Client: The target is glutamyl-tRNA amidotransferase from Burkholderia ubonensis.

Target sequence: MTTLIERIRQDALAARKARETEKGTFLITLLAEAAKVGKDDGNRESTDAEVTAVIKKFIKNTDETLRALGDKAPESRARLEAELAILQAYLPRQATEDEVRASVARYVAELLERNPKQMGVVMGKLNAEFDGNFDKGLASKLVKEALAG

Starting minibinder: SRIIKRIADFLFPILRVFVRPYYYYKDKVDEDPEDEDYEENKEIVKELKEIVDILIELIEILESA

Predicted complex (target, then binder):
């Protein structure tokens, strides 16, 4: 099985060979940031977990920038959406907002009592269901809102 | 128009640099109004929002030119 960082490296090379200059440049940037983790920690190769964390940080910045743009700057939005699609292809499928909302409602409804101390219980159930593949900030806000009602 | 689009492409990475600290401090202000640094963090959010809003406005103007 090919490591995640090697897969990114190969994809960057393939993009250059295919004359996909924007994709290639983006993947080289991602590769450099991913490789830095292991290099800074004993000059070793970065693990798949470390590379995944870097990808998630890139996704977070992309999501935040899209949020700040709103409906403005459609060319910039399209670029960010393309980058987001590239990043997400390296990760397992992420739960959608609708899936997270539905599971939060279900787990909160299963509680014998609703109080703020149940935050960890619901978040733990979400993590077990989605194997950590969901927006934790969104989930915590939804759980907090549901427990406060 | 081509030169204008290059200017917008130059501004775009700058916007991305400011968006991260903007949301970092905004979340701190929203989550803890009793933080010892609350008033300082509110001022930082205000300054970062001005920068972010200006960059977005410029990029949109240049894209629509």
């Amino acid at each position: 099985m090919t490591t995640l960082i090697e897969r990114i490296r190969q994809d960057a090379l393939a993009a250059r060979k295919a004359r996909e200059t924007e994709k290639g440049t983006f993947l080289i940037t991602l590769l450099a940031e991913a490789a830095k983790v292991g290099k800074d920690d004993g000059n070793r190769e970065s693990t798949d977990a470390e590379v995944t964390a870097v990808i998630k940080k890139f996704i977070k910045n992309t999501d935040e920038t899209l949020r700040a743009l709103g409906d403005k700057a459609p060319e910039s939005r399209a670029r960010l959406e393309a980058e987001l699609a590239i990043l997400q292809a390296y990760l397992p499928r992420q739960a959608t907002e609708d899936e997270v909302r539905a599971s939060v409602a279900r787990y909160v409804a299963e509680l014998l009592e609703r109080n703020p101390k149940q935050m960890g219980v619901v978040m733990g159930k979400l993590n077990a269901e989605f194997d950590g593949n969901f927006d934790k900030g969104l989930a915590s806000k939804l759980v907090k809102e549901a427990l406060a009602g | 128009s081509r030169i204008i689009k290059r200017i917008a492409d130059f501004l775009f990475p700058i916007l991305r640099v400011f968006v991260r600290p903007y949301y970092y401090y905004k979340d701190k202000v929203d989550e803890d109004p009793e933080d010892e640094d609350y008033e300082e963090n509110k001022e930082i959010v205000k300054e970062l929002k001005e920068i972010v809003d200006i960059l977005i406005e410029l990029i949109e103007i240049l894209e629509s030119a």

Consultant: All structures and outcomes here are computed, with each verdict resting on a prediction model's interface score rather than an experiment.

Client: What happens when binder Arg16 and Glu63 both change to Lys?

Consultant: Arg16 hydrogen-bonds to target Asn61 and Thr62 and forms a salt bridge with Glu83, while binder Glu63 hydrogen-bonds to target Glu75 and Ser76. The mutant is predicted to bind worse. Lys16 keeps the salt bridge but loses the side-chain hydrogen bonds, and Lys63 trades its bonds for a position near the target's like-charged Arg79. Either loss could be responsible.

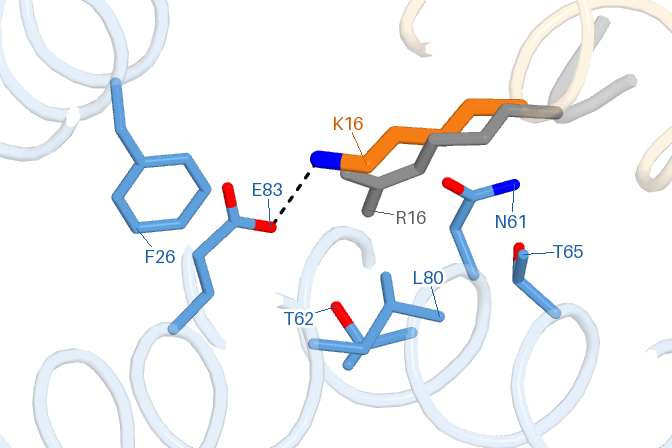
Binder Arg16 to Lys, with the old side chain gray, the new one orange, and target residues, including Asn61, Thr62 and Glu83, blue. These views use one predicted model apiece and draw its polar contacts as dashes; the text counts only contacts that most of the models share.

Client: What about Arg16 to Val with Glu60 to Lys?

Consultant: Arg16 has those polar contacts, and Glu60 rests against target Lys72. This pair is far inferior by the score. The model cannot place the binder with confidence, so lost hydrogen bonds and repulsion from Lys72 are only possibilities.

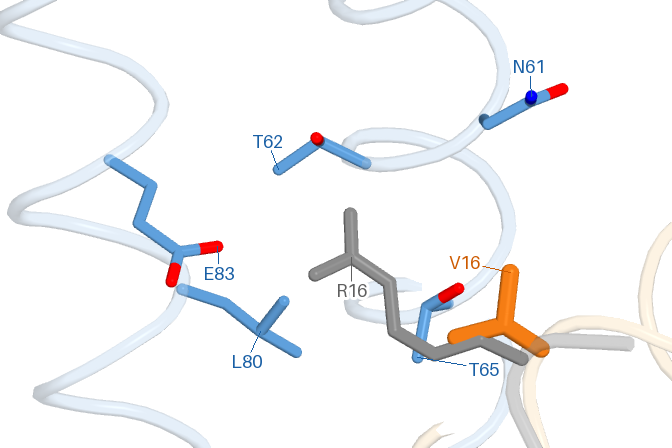
Binder Arg16 to Val, near target Asn61, Thr62 and Glu83.

Client: And Ile56 to Tyr with Glu63 to Met?

Consultant: Ile56 lies against target Ala68, Leu69 and Lys72, and Glu63 bonds to the target backbone at Glu75 and Ser76. The mutant is much less likely to bind, by the model. No reliable complex emerges. Tyrosine may be too bulky, and methionine cannot reproduce the carboxylate's hydrogen bonds.

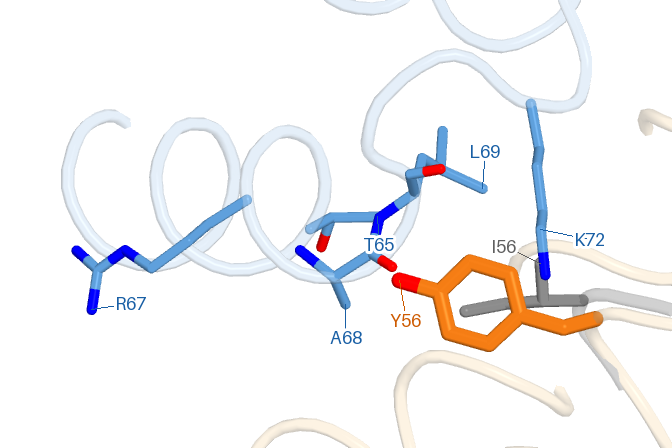
Binder Ile56 to Tyr, overlaid on the parent's pose beside target Ala68, Leu69 and Lys72.

Client: How does Ile56 to Val with Glu60 to Asn fare?

Consultant: Both original residues touch target Lys72, with Ile56 also reaching Ala68 and Leu69. These substitutions are predicted to improve binding, and both enter the parent sequence. Val56 still meets Leu69 and Lys72, Asn60 adds a hydrogen bond to the backbone of target Ala73, and binder Glu57 gains a salt bridge with Lys72. The new polar contacts plausibly help, though neither substitution can be credited alone.

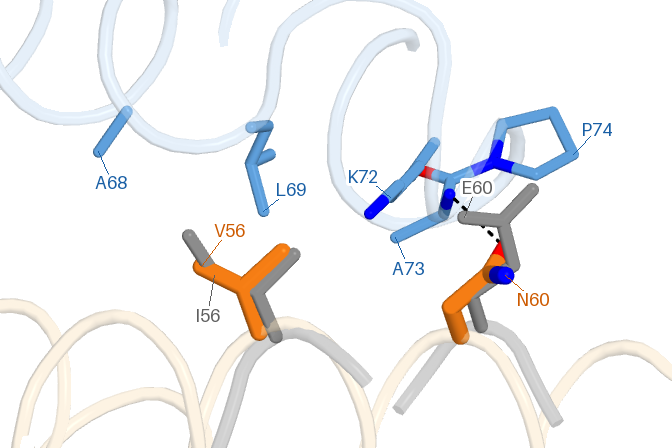
Binder Ile56 to Val and Glu60 to Asn, with target Leu69, Lys72 and Ala73.

Client: From that parent, what about Phe12 to Tyr and Val56 to Thr?

Consultant: Phe12 sits against target Ser76, Arg79 and Leu80, and Val56 against target Leu69 and Lys72. The pair is expected to reduce affinity. Those contacts persist, and Tyr12 even adds a hydrogen bond to target Glu83, so the contacts don't explain it. Partly burying new hydroxyl groups may carry a cost.

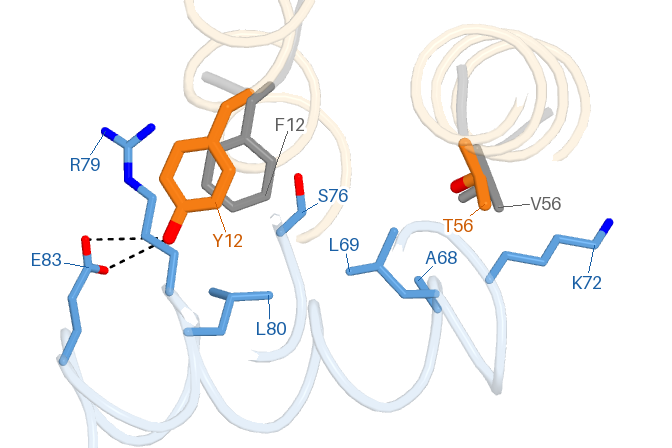
Binder Phe12 to Tyr and Val56 to Thr, with target Leu69, Lys72, Leu80 and Glu83.

Client: What does Glu31 to Gly with Glu63 to Leu do?

Consultant: Glu31 has no lasting target contact, whereas Glu63 bonds to target Glu75 and Ser76. Binding is predicted to be far worse. Leu63 only grazes target Ala73 and Ser76. The lost hydrogen bonds are the likely cause, although glycine could also weaken the binder's first helix.

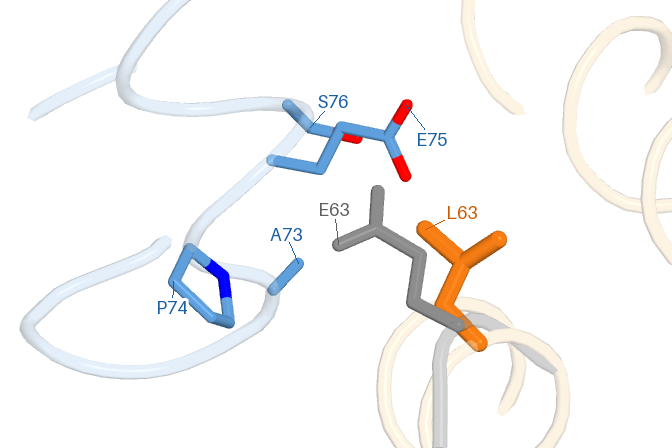
Binder Glu63 to Leu, beside target Ala73 through Ser76.

Client: And Phe12 to Thr with Val52 to Phe?

Consultant: Phe12 covers target Ser76, Arg79 and Leu80, while Val52 just brushes target Ala68. By the score, this mutant is far inferior. Thr12 hydrogen-bonds to Ser76 and Arg79 but leaves Leu80, and Phe52 settles against Ala68. Polar contacts may be a poor replacement for hydrophobic packing at position 12, though the added bulk at 52 could contribute.

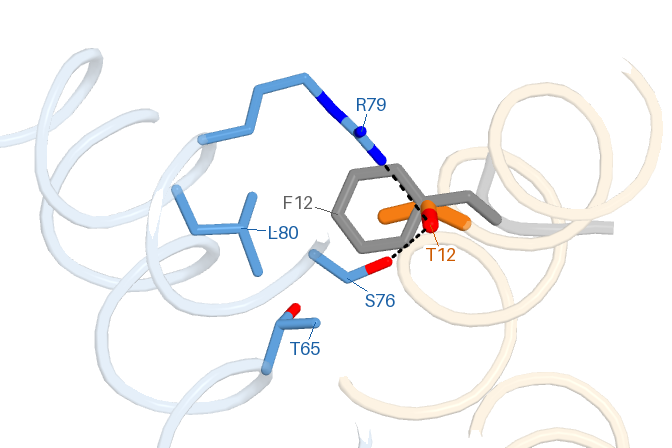
Binder Phe12 to Thr, facing target Ser76, Arg79 and Leu80.

Client: How about Val19 to Ala with Glu57 to Asp?

Consultant: Val19 touches target Glu64 and Thr65, and Glu57 pairs with target Lys72. The change is predicted to impair binding. Asp57 preserves the salt bridge, but Ala19 no longer reaches Thr65, which suggests that valine's extra carbons provide useful packing.

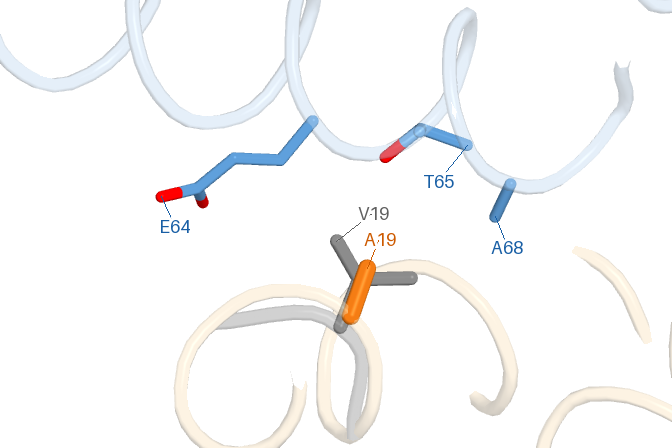
Binder Val19 to Ala, near target Glu64, Thr65 and Ala68.

Client: What comes of Phe12 to Leu with Arg16 to Trp?

Consultant: Phe12 contacts target Ser76, Arg79 and Leu80, and Arg16 bonds to target Asn61, Thr62 and Glu83. Predicted binding is about the same, so the parent sequence stays. Leu12 keeps the same partners. Trp16 loses arginine's side-chain bonds but lies against target Phe58 and Asn61. That packing may compensate, or a gain from leucine may mask a loss.

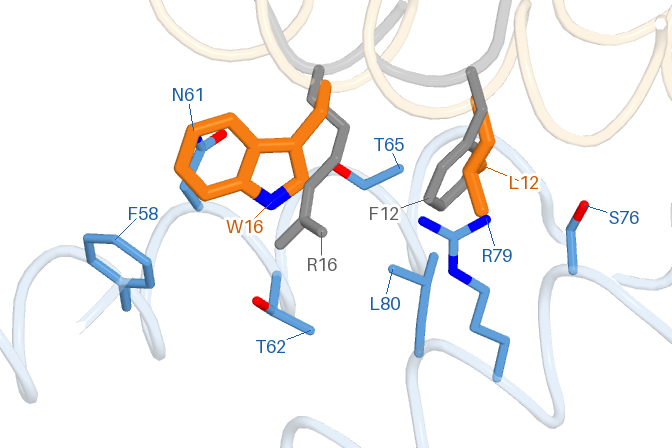
Binder Arg16 to Trp and Phe12 to Leu, with target Phe58, Asn61, Ser76 and Leu80.

Client: And Phe12 to Trp with Glu63 to Phe?

Consultant: Both original residues meet target Ser76, Phe12 through packing and Glu63 through hydrogen bonds. The model rates this mutant much less likely to bind and finds no dependable arrangement. Phenylalanine cannot supply glutamate's bonds, and tryptophan might crowd its site.

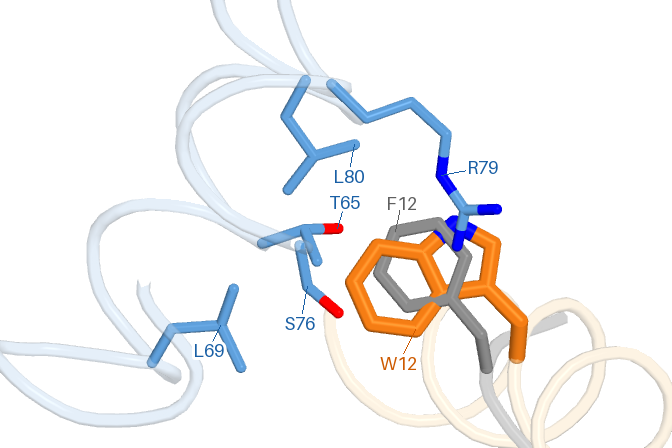
Binder Phe12 to Trp, among target Leu69, Ser76, Arg79 and Leu80.

Client: What about Tyr23 to Arg with Asn60 to Ala?

Consultant: Tyr23 leans on target Glu64 and Arg67, and Asn60 bonds to the backbone of target Ala73. Affinity is expected to fall. Arg23 gains a salt bridge with Glu64 and touches target Lys60, but brings positive charge near Arg67, while Ala60 loses the hydrogen bond. Either drawback might outweigh the new bridge.

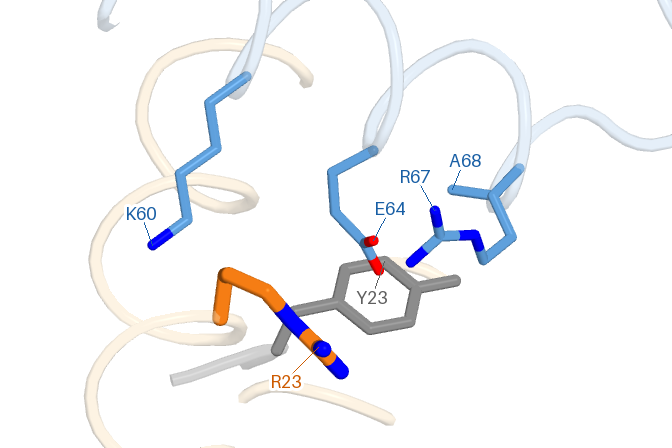
Binder Tyr23 to Arg, near target Lys60, Glu64 and Arg67.

Client: How does Leu15 to Glu with Lys26 to Asn turn out?

Consultant: Leu15 rests on target Thr65, and Lys26 is near the target's like-charged Arg67. The substitutions are predicted to impair binding severely. There is no trustworthy pose to inspect, but placing a charge in a packed hydrophobic position is a plausible cause.

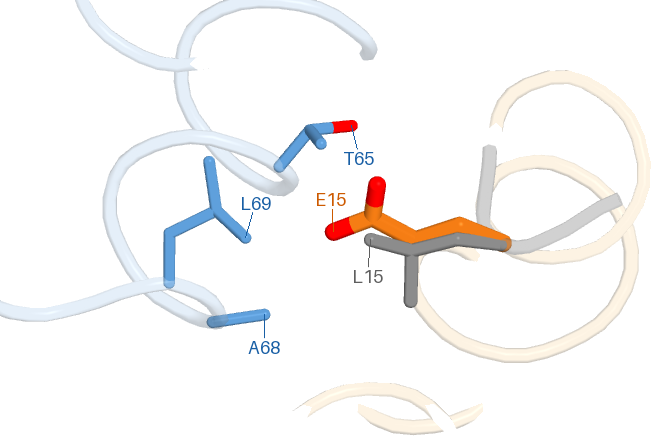
Binder Leu15 to Glu, overlaid on the parent's pose beside target Thr65, Ala68 and Leu69.

Client: And Glu31 to Asp with Glu63 to Lys?

Consultant: Of these, only Glu63 steadily engages the target, at Ala73, Glu75 and Ser76. The mutant is inferior by the score. Lys63 scarcely reaches Ser76, and binder Phe12 loses contact with target Arg79. Glutamate probably suits this spot because backbone NH groups at the start of a target helix welcome a negatively charged acceptor.

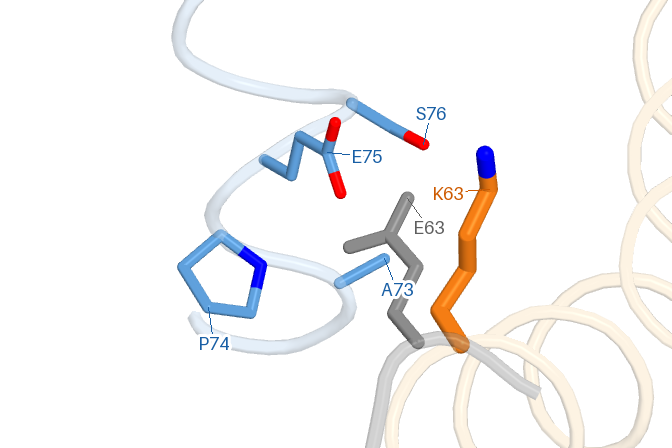
Binder Glu63 to Lys, beside target Ala73 through Ser76.

Client: What happens with Tyr23 to His and Glu57 to Met?

Consultant: Tyr23 spans target Glu64 and Arg67, while Glu57 forms the salt bridge to target Lys72. This mutant is predicted to bind worse. The smaller His23 retains only Glu64, and Met57 has no stable partner, so reduced packing, the missing bridge or both may matter.

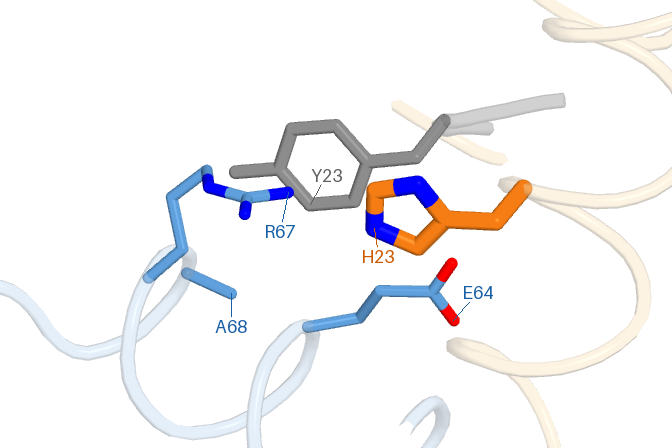
Binder Tyr23 to His, with target Glu64, Arg67 and Ala68.

Client: How about Lys26 to Ala with Glu31 to Arg?

Consultant: Lys26 sits near target Arg67, and Glu31 makes no consistent contact. The score is essentially unchanged, and neither substitution is kept. Neither new residue engages the target, suggesting that the repulsion from Arg67 costs little.

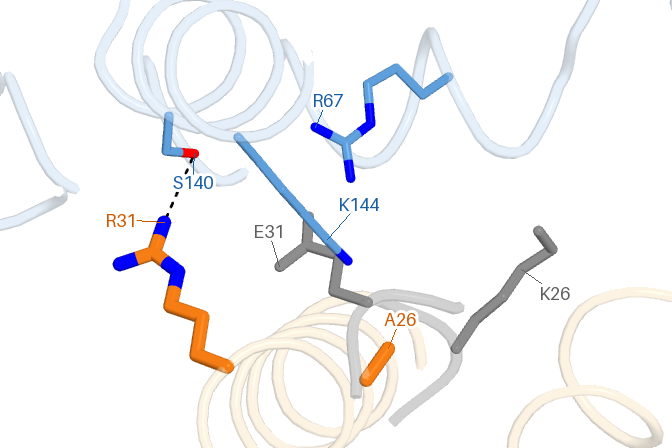
Binder Lys26 to Ala and Glu31 to Arg, with target Arg67, Ser140 and Lys144.

Client: And Phe12 to Leu with Arg20 to Ala?

Consultant: Phe12 lies against target Ser76, Arg79 and Leu80, while Arg20 skims target Asn61 and Glu64. The pair is expected to enhance affinity, and both join the parent sequence. Leu12 retains Ser76 and Leu80, Ala20 stays marginal, and binder Leu15 now reaches target Leu69. That contact also appears in inferior mutants, so it is not a sufficient explanation. Leucine may fit more easily, or removing arginine may help.

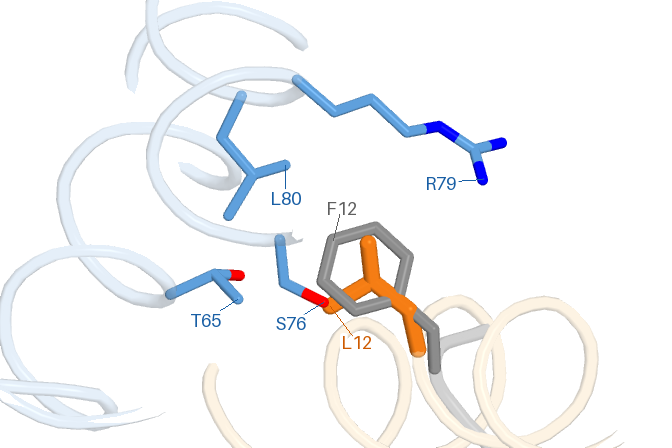
Binder Phe12 to Leu, facing target Ser76, Arg79 and Leu80.

Client: On that parent, what do Ile3 to Met and Phe18 to Ile do?

Consultant: Neither original residue has a regular target partner. The mutant is about as likely to bind, by the model, and is not adopted. The replacements also stay out of contact, which probably explains the indifference.

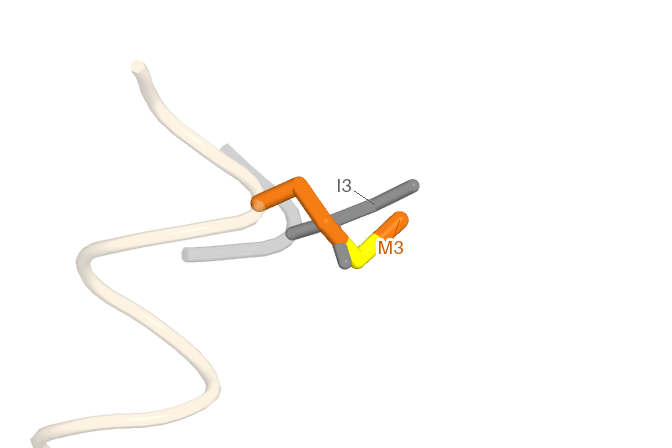
Binder Ile3 to Met, with no target residue near enough to draw.

Client: What about Tyr23 to Phe with Ala65 to Leu?

Consultant: Tyr23 contacts target Glu64 and Arg67, while the binder's terminal Ala65 has no steady partner. Predicted binding holds level, so the parent sequence stands. Phe23 keeps both contacts and Leu65 adds none, suggesting that the ring at 23 matters more than its hydroxyl.

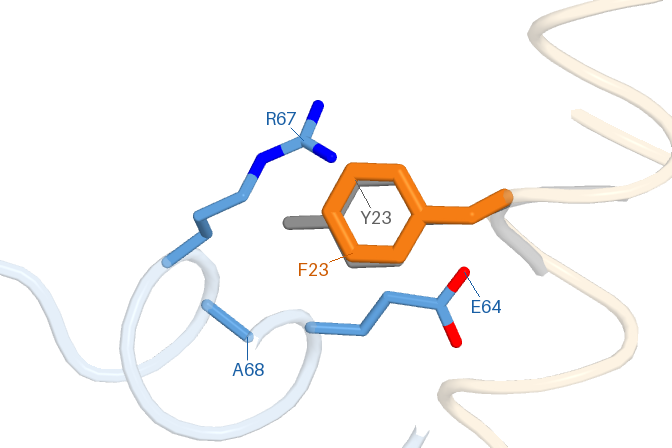
Binder Tyr23 to Phe, near target Glu64, Arg67 and Ala68.

Client: Which design is best overall?

Consultant: The one carrying Phe12 to Leu, Arg20 to Ala, Ile56 to Val and Glu60 to Asn. It is predicted to bind far better than the start, with a confidently modelled interface.

Final sequence: SRIIKRIADFLLPILRVFVAPYYYYKDKVDEDPEDEDYEENKEIVKELKEIVDILVELINILESA

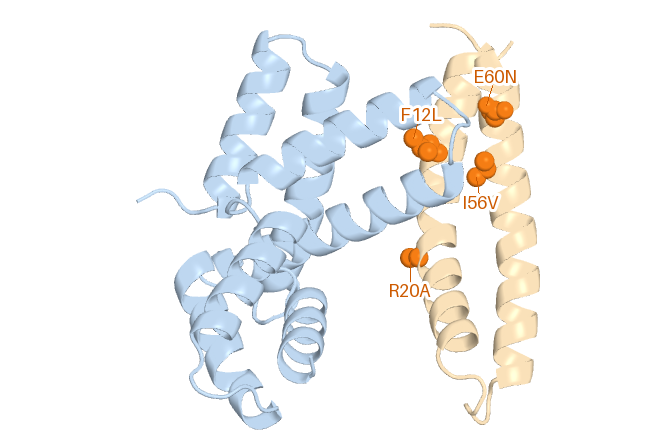
The whole final complex, with the target pale blue, the binder pale orange and the side chains that differ from the start as orange spheres.

Client: So what does this target want from a binder?

Consultant: On the binder's first helix, the predictions favor medium-sized hydrophobic side chains: Leu12 against target Ser76 and Leu80, Leu15 against target Thr65 and Leu69, and Val19 against target Glu64 and Thr65. Position 23 suits Tyr or Phe across target Glu64 and Arg67. Arg16 links target Asn61, Thr62 and Glu83, although Trp is tolerated alongside Leu12.

On the second helix, they favor a compact Val56 and polar groups around the target's loop: Glu57 pairing with target Lys72, Asn60 bonding to the backbone of target Ala73, and Glu63 capping the target helix at Glu75 and Ser76. Every mutant that replaces Glu63 is inferior by the score.

The predictions argue against hydroxyl-bearing or oversized residues at binder positions 12 and 56, a charge at 15, Lys or Val at 16, and a smaller residue at 19. Because the substitutions come in pairs, each preference is an inference, and an extra hydrogen bond or salt bridge does not by itself ensure better predicted binding.